# Editing a nanobody against a mycobacterial anti-sigma factor antagonist

The starting design was a 126-residue nanobody (VHH), directed at an anti-sigma factor antagonist from Mycobacteriaceae, or possibly one domain of that protein. It had no well-defined position on the target, so none of its contacts could be relied on. All structures and binding effects described here were computed, and none was measured in a laboratory.

Target sequence: MDGQLCTENWVGRVAVVAASGDLDMLTAPQLRDAVQAALAKDPTGLIVDLTSVEFLGSAGMQVLMETHNQTDGAQTRFAVVADGPATSRPLKITGIADLIDLFSSLDDALGNLTA

Starting nanobody: QVQLQESGGGLVQAGGSLRLSCAASGSDFLILHSGWYRQAPGKEREFVAGIDIANSADYADSVKGRFTISRDNAKNTVYLQMNSLKPEDTAVYYCAVEAIVFRRGSGLGIDRYTYWGQGTQVTVSS

Co-folded model of the target and the binder:
Amino acid sequence: MDGQLCTENWVGRVAVVAASGDLDMLTAPQLRDAVQAALAKDPTGLIVDLTSVEFLGSAGMQVLMETHNQTDGAQTRFAVVADGPATSRPLKITGIADLIDLFSSLDDALGNLTA
Amino acid sequence: QVQLQESGGGLVQAGGSLRLSCAASGSDFLILHSGWYRQAPGKEREFVAGIDIANSADYADSVKGRFTISRDNAKNTVYLQMNSLKPEDTAVYYCAVEAIVFRRGSGLGIDRYTYWGQGTQVTVSS
Repeated sequence: MDGQLCTENWVGRVAVVAASGDLDMLTAPQLRDAVQAALAKDPTGLIVDLTSVEFLGSAGMQVLMETHNQTDGAQTRFAVVADGPATSRPLKITGIADLIDLFSSLDDALGNLTA
Repeated sequence: QVQLQESGGGLVQAGGSLRLSCAASGSDFLILHSGWYRQAPGKEREFVAGIDIANSADYADSVKGRFTISRDNAKNTVYLQMNSLKPEDTAVYYCAVEAIVFRRGSGLGIDRYTYWGQGTQVTVSS
């Protein structure tokens, strides 16, 4: 059994893809695949929840930016949940936090995307 | 560390086309911005085109409509497609890449660097 990096859940029409562990060159493809599978179901919103991620490397950040670029100007809204030194801090330092909708909790992201 | 390898320069007649490439390689890095600059003999280096991680592209006025910048994330490569070339486009073209380099640990090993290629000559004959 492959290690399970990502899970897909739904709150109404909003897909929530939760990742865990390390997001690096070896594991980021699983996140990319999970995101694409969720988007193929035509959600009104997509949340990538990084709460359980222990390391967010360049490959993981690439998936987030690919997702942003794919959804920007489309009907699906995209948000990221991250609050911690392994995730939100690297996103802020790189400037990616200024380009995406970043929330500190899933509840805040859901509130924003369903408003 | 990130290394840049430029290619695609050369001699072309006016009205022709060239495609420059700049491939970045190294361990665990993220490109935030890539760009091309050029320097003609006796002139200062000038901005030609740039593209950021959000795919927002910007061009010098002198090349708008003739040059197109693009990138391939899978190859960490930025391209400059140069069409309708003019003698005044003759210059050494330099690739510049702003990147974040990651080191494993507490998540605090993040450094930002700007890298420059060695340049590739583009010569447009009339």

Residues are numbered sequentially along each chain, with no antibody numbering scheme. Every edit was to the nanobody, and each variant was built on and compared with the baseline, the best design up to that point.

## 1. Phe29→Arg, Leu30→Glu, Phe102→Trp

Let's talk about Phe29→Arg, Leu30→Glu and Phe102→Trp, which were predicted to hurt binding. Two hydrophobic CDR1 residues became charged, and a CDR3 ring grew larger. Neither design settled on the target, so no contact explained the loss, and the starting design remained the baseline.

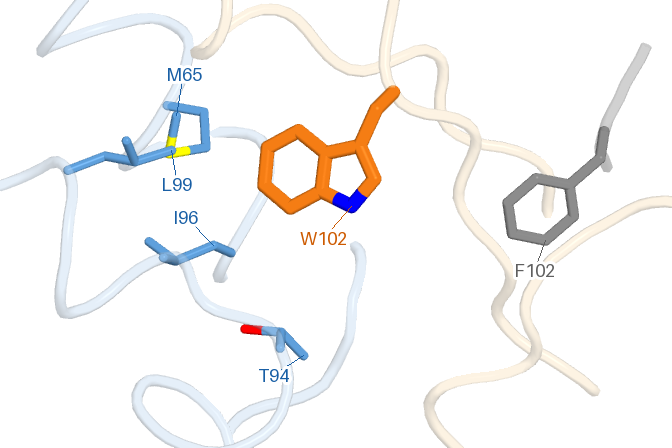
Phe102→Trp near target Met65, Thr94, Ile96 and Leu99, with the old binder laid onto the new pose, the old side chain gray, the new one orange and target residues blue. Dashes in these pictures mark polar contacts in a single prediction; the description keeps to bonds found in a majority of the models.

## 2. Asp28→Ser, Leu30→Ile, Leu32→Val, Gly107→Gln

For the variant with Asp28→Ser, Leu30→Ile, Leu32→Val and Gly107→Gln, the computed result was a loss in binding. CDR1 gave up a charge and gained β-branched side chains, while CDR3 lost a flexible glycine. Placement stayed uncertain, leaving the cause unknown, and the edits were dropped.

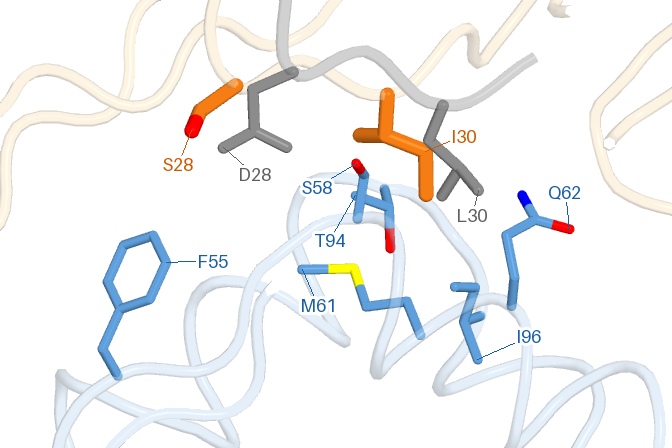
Leu30→Ile and Asp28→Ser near target Phe55, Ser58, Met61, Gln62, Thr94 and Ile96.

## 3. Asp28→Ala

Modeled alone, Asp28→Ala appeared to impair binding and was discarded. Alanine lacks the charge and hydrogen-bond acceptors of aspartate. That suggested the CDR1 carboxylate was useful, although there was no reliable pose to show how.

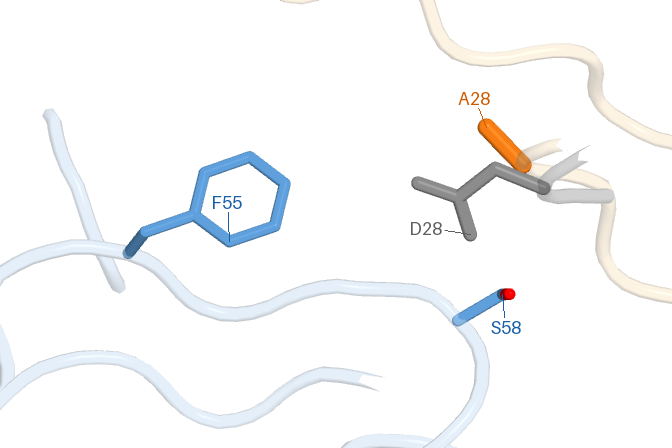
Asp28→Ala near target Phe55 and Ser58.

## 4. Arg103→Tyr

The predicted effect of Arg103→Tyr on binding was roughly neutral. Exchanging a positive charge for an aromatic ring in CDR3 left the nanobody without a settled position, and the baseline stood.

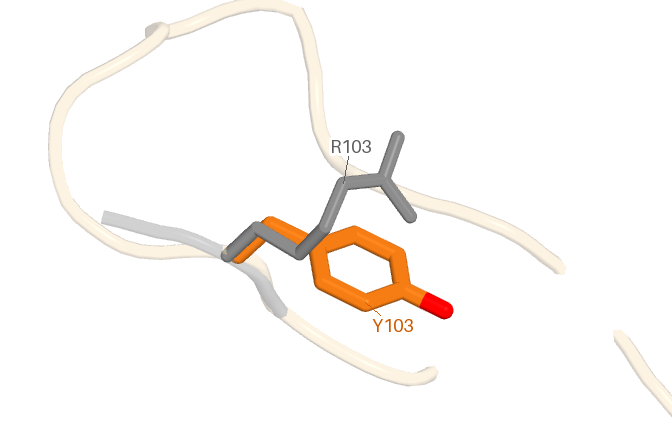
Arg103→Tyr, with no target residue close enough to draw.

## 5. Leu30→Asn, Ala54→Trp, Arg104→Phe

In our calculations, Leu30→Asn, Ala54→Trp and Arg104→Phe were predicted to weaken binding. They made CDR1 more polar, enlarged CDR2 and removed a CDR3 charge. With the pose still undefined, none could be singled out, and none was kept.

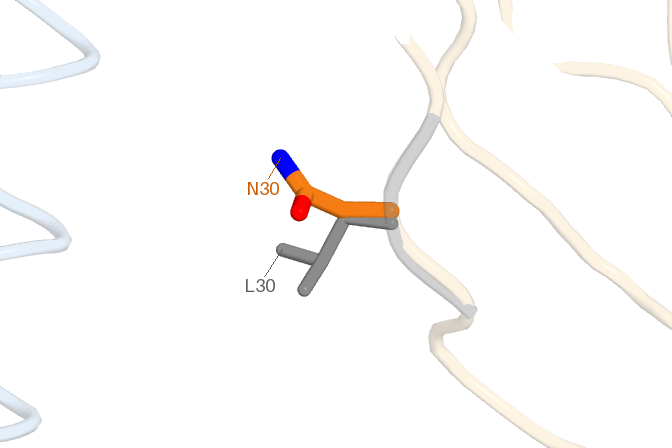
Leu30→Asn, with the old binder laid onto the new pose and no target residue close enough to draw.

## 6. Leu32→Ile, Ser34→Ala, Arg103→Tyr, Leu108→Gln

Next came Leu32→Ile, Ser34→Ala, Arg103→Tyr and Leu108→Gln, which were predicted to help binding greatly. The nanobody now took a defined position. In CDR3, Gln108 lay against target Phe55 and Ala86 and hydrogen-bonded to the backbone of target Leu56, something a leucine side chain cannot do. In CDR1, Ile32 rested on target Thr94.

Binder Ala34 made no lasting contact, and Tyr103 only grazed target Phe55. The Gln108 hydrogen bond was a plausible anchor, but no variant tested it alone. All four edits entered the new baseline.

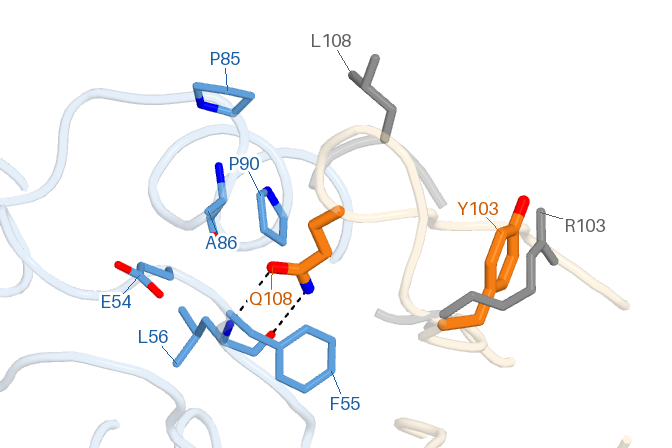
Leu108→Gln and Arg103→Tyr near target Phe55, Leu56, Ala86 and Pro90, with the old binder laid onto the new pose.

## 7. Phe29→Ser, Tyr103→Leu, Arg104→Leu, Ile110→Trp

Combining Phe29→Ser, Tyr103→Leu, Arg104→Leu and Ile110→Trp gave a large loss in computed binding. In the baseline, the backbone of Phe29 hydrogen-bonded to target Ser58, and Tyr103 was peripheral. Arg104 formed salt bridges with target Asp22 and Asp24, while Ile110 fitted against target Pro90 and Ile93.

The variant had no stable placement. Leucine offered the aspartates no polar partner, and tryptophan may have been too bulky at 110, but these effects could not be separated. The edits were set aside.

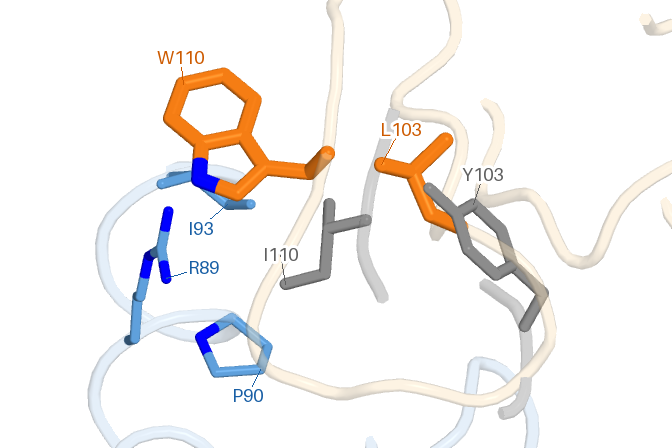
Ile110→Trp and Tyr103→Leu near target Arg89, Pro90 and Ile93.

## 8. Arg104→Ser

Modeled by itself, Arg104→Ser appeared to impair binding severely and was not retained. Besides its salt bridges to target Asp22 and Asp24, this CDR3 arginine had leaned on target Phe55. With serine the pose became uncertain, probably because so short a side chain could neither reach the acidic patch nor cover the ring.

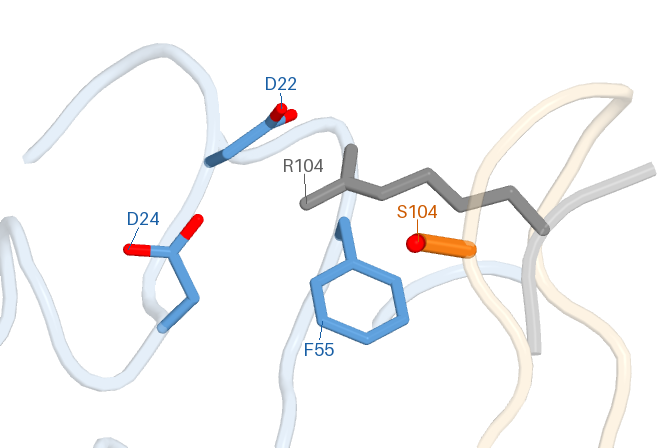
Arg104→Ser near target Asp22, Asp24 and Phe55.

## 9. Phe29→Ser, Ala54→Leu, Arg104→His

The predicted effect of Phe29→Ser, Ala54→Leu and Arg104→His on binding was strongly negative. Binder Ala54 in CDR2 had touched target Leu99, and leucine needs more room. Histidine is shorter than arginine and usually uncharged. The defined pose was lost, so the contacts could not identify a cause, and the baseline was unchanged.

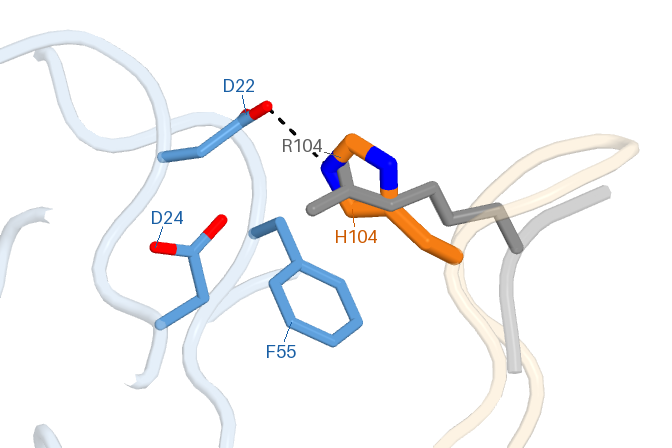
Arg104→His near target Asp22, Asp24 and Phe55.

## 10. Asp28→Asn, Tyr103→Phe, Arg112→Tyr

Asp28→Asn, Tyr103→Phe and Arg112→Tyr were predicted to weaken binding sharply. Asp28 had hydrogen-bonded to both the backbone and the side chain of target Ser58, and Arg112 in CDR3 to the backbone of target Ile93. Asparagine replaces an acceptor with a donor, and tyrosine lacks arginine's flexible reach. Either change might have unsettled the pose, while position 103 had little contact to lose. None was carried forward.

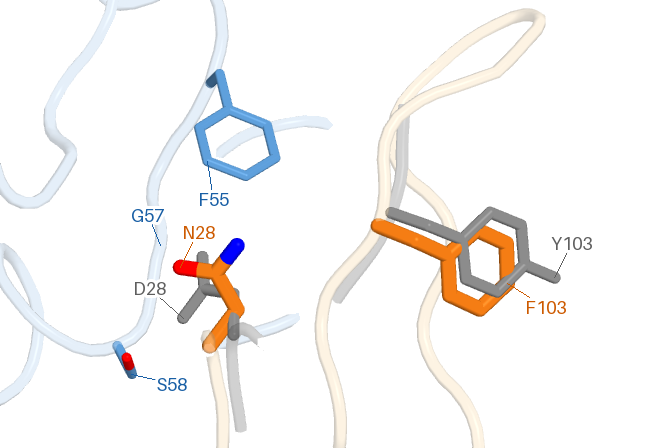
Asp28→Asn and Tyr103→Phe near target Phe55, Gly57 and Ser58.

## 11. Leu30→Asn, Ile32→Val, Phe102→Trp, Arg112→Gly

Now consider Leu30→Asn, Ile32→Val, Phe102→Trp and Arg112→Gly, which were predicted to hurt binding badly. Leu30 and Ile32 had both covered target Thr94, with Leu30 also touching target Ser58. Phe102 had nestled against target Gly57, Ser58 and Met61, a fit that a larger ring might disturb. Glycine could not replace the Arg112 hydrogen bond. With several contacts altered at once, no dependable pose remained, and the variant was dropped.

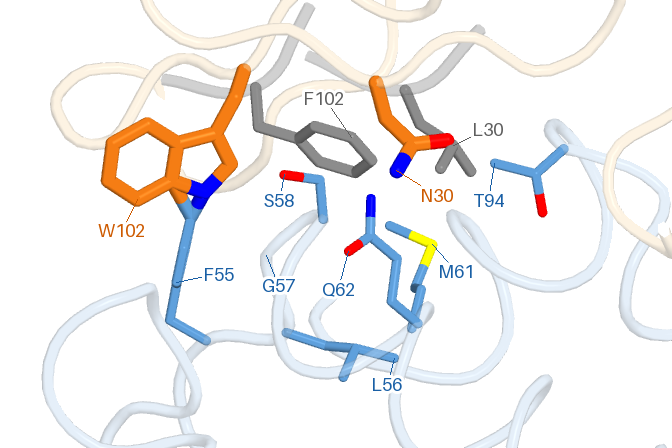
Phe102→Trp and Leu30→Asn near target Phe55, Gly57, Ser58, Met61 and Thr94.

## 12. Phe29→Asn, Ile53→Met, Ile100→Glu, Arg104→His

For Phe29→Asn, Ile53→Met, Ile100→Glu and Arg104→His, the computed result was a large loss in binding. Ile53 in CDR2 had met target Met65 and Ile96, and Ile100 in CDR3 had sat on target Thr94. Putting glutamate against this largely nonpolar surface may have been costly, but the variant's placement was too uncertain to confirm that. The baseline stood.

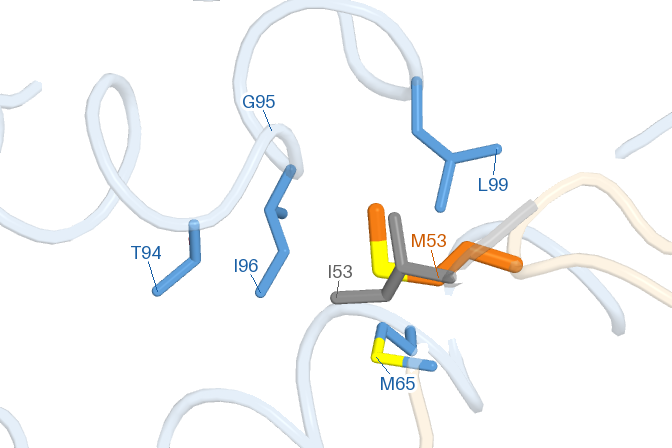
Ile53→Met near target Met65, Thr94, Gly95, Ile96 and Leu99.

## 13. Phe29→Ser, Ala99→Val, Arg104→His

Modeled together, Phe29→Ser, Ala99→Val and Arg104→His appeared to enhance binding and became part of the baseline. His104 kept the packing on target Phe55 and replaced the salt bridges with a hydrogen bond to target Asp22. Ser29 only brushed target Ser58, losing the earlier backbone hydrogen bond, while framework Asn73 gained contact with target Met65.

Binder position 99 had no steady target contact before or after. Yet this variant differed from variant 9 only in having Val99 and keeping Ala54. Valine may have supported the shape of CDR3, or Leu54 may have hindered the earlier variant. In this context, at least, the salt bridges were dispensable.

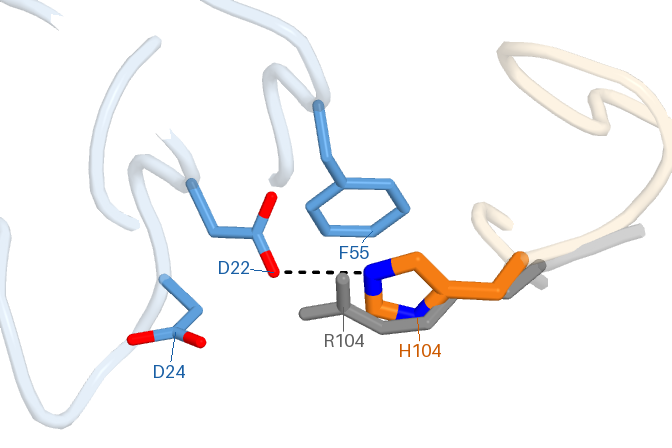
Arg104→His near target Asp22, Asp24 and Phe55.

## 14. Asp28→Asn, Phe102→Tyr, Tyr103→Phe, Ile110→Val

The predicted effect of Asp28→Asn, Phe102→Tyr, Tyr103→Phe and Ile110→Val on binding was strongly negative. Phe102 had been surrounded by target Phe55, Gly57, Ser58, Met61 and Thr94, perhaps leaving no place for a hydroxyl. Valine offered less surface to target Pro90 and Ile93. The pose was lost, as in variant 10, which shared the edits at 28 and 103, though neither variant isolated them. Nothing was kept.

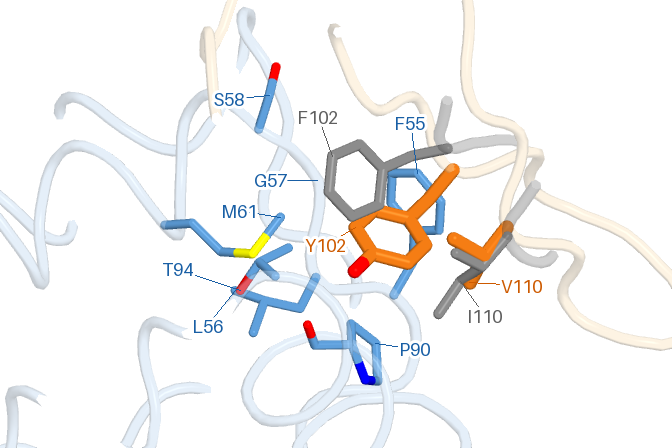
Phe102→Tyr and Ile110→Val near target Phe55, Gly57, Ser58, Met61, Pro90 and Thr94.

## 15. Gly105→Ser

Gly105→Ser was predicted to strengthen binding and joined the baseline. Neither residue touched the target consistently, so contacts did not explain the gain. Serine allows fewer backbone conformations than glycine and may have steadied CDR3.

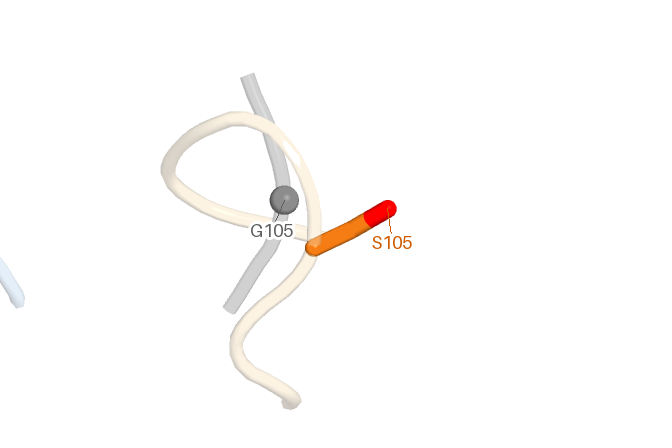
Gly105→Ser, with no target residue close enough to draw.

## 16. His33→Ala, Ala54→Leu, Ile100→Val

Let's turn to His33→Ala, Ala54→Leu and Ile100→Val, which were predicted to hurt binding. Leu54 kept the contact with target Leu99 and added target Asp98, an awkward neighbor for a hydrocarbon side chain. Val100 still met target Thr94 but lost target Ile93. Position 33 in CDR1 stayed off the interface. Either altered contact could have contributed, and the edits were discarded.

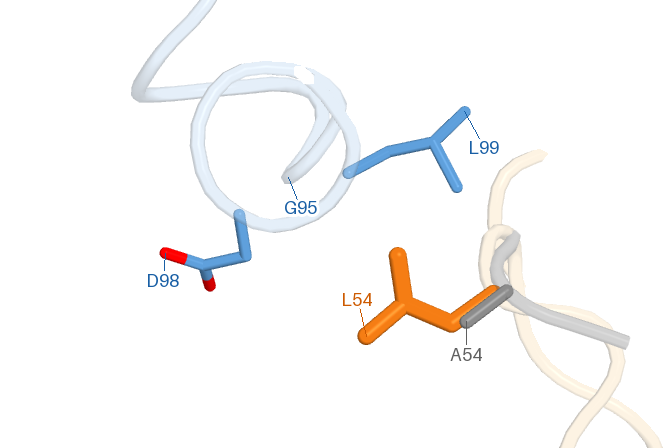
Ala54→Leu near target Gly95, Asp98 and Leu99.

## The best design

Variant 15 was the best overall, with predicted binding far above the start and a moderately confident interface. It carried Phe29→Ser, Leu32→Ile, Ser34→Ala, Ala99→Val, Arg103→Tyr, Arg104→His, Gly105→Ser and Leu108→Gln.

Final nanobody: QVQLQESGGGLVQAGGSLRLSCAASGSDSLIIHAGWYRQAPGKEREFVAGIDIANSADYADSVKGRFTISRDNAKNTVYLQMNSLKPEDTAVYYCAVEVIVFYHSSGQGIDRYTYWGQGTQVTVSS

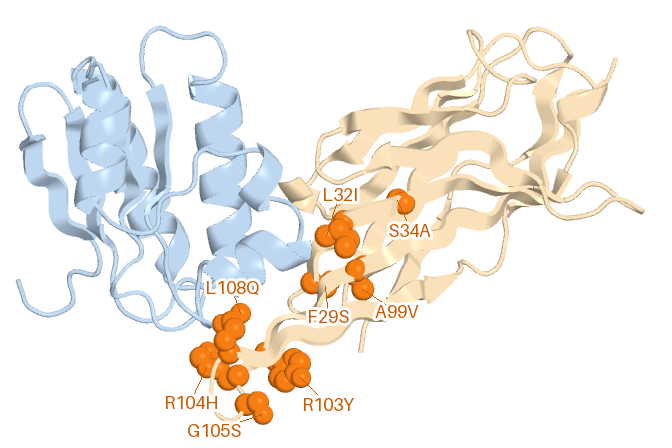
The final complex, with the target pale blue, the binder pale orange and side chains that differ from the start as orange spheres.

## What this target wants from a binder

The predictions favored medium-sized hydrophobic side chains over the target's helical surface. Binder Leu30, Ile32, Ile100 and Ile110 together covered target Met65, Pro90, Ile93 and Thr94. Binder Ile53 also met target Met65, a small Ala54 touched target Leu99, and Phe102 lay between target Phe55, Met61 and Thr94.

They also favored a few well-placed polar groups: binder Asp28 at target Ser58, Gln108 at the backbone of target Leu56, and the Asn73 backbone at target Gln62. Binder position 104 suited a polar side chain large enough to pack on target Phe55, as histidine did. Away from the contacts, serine was preferred to glycine at 105.

The clearest edits to avoid were Asp28→Ala and Arg104→Ser, each unfavorable alone. Enlarging binder positions 54, 102 or 110, trimming the contacting isoleucines, or making 30 or 100 polar also accompanied predicted losses, but only in combination with other edits, so those cautions are less certain.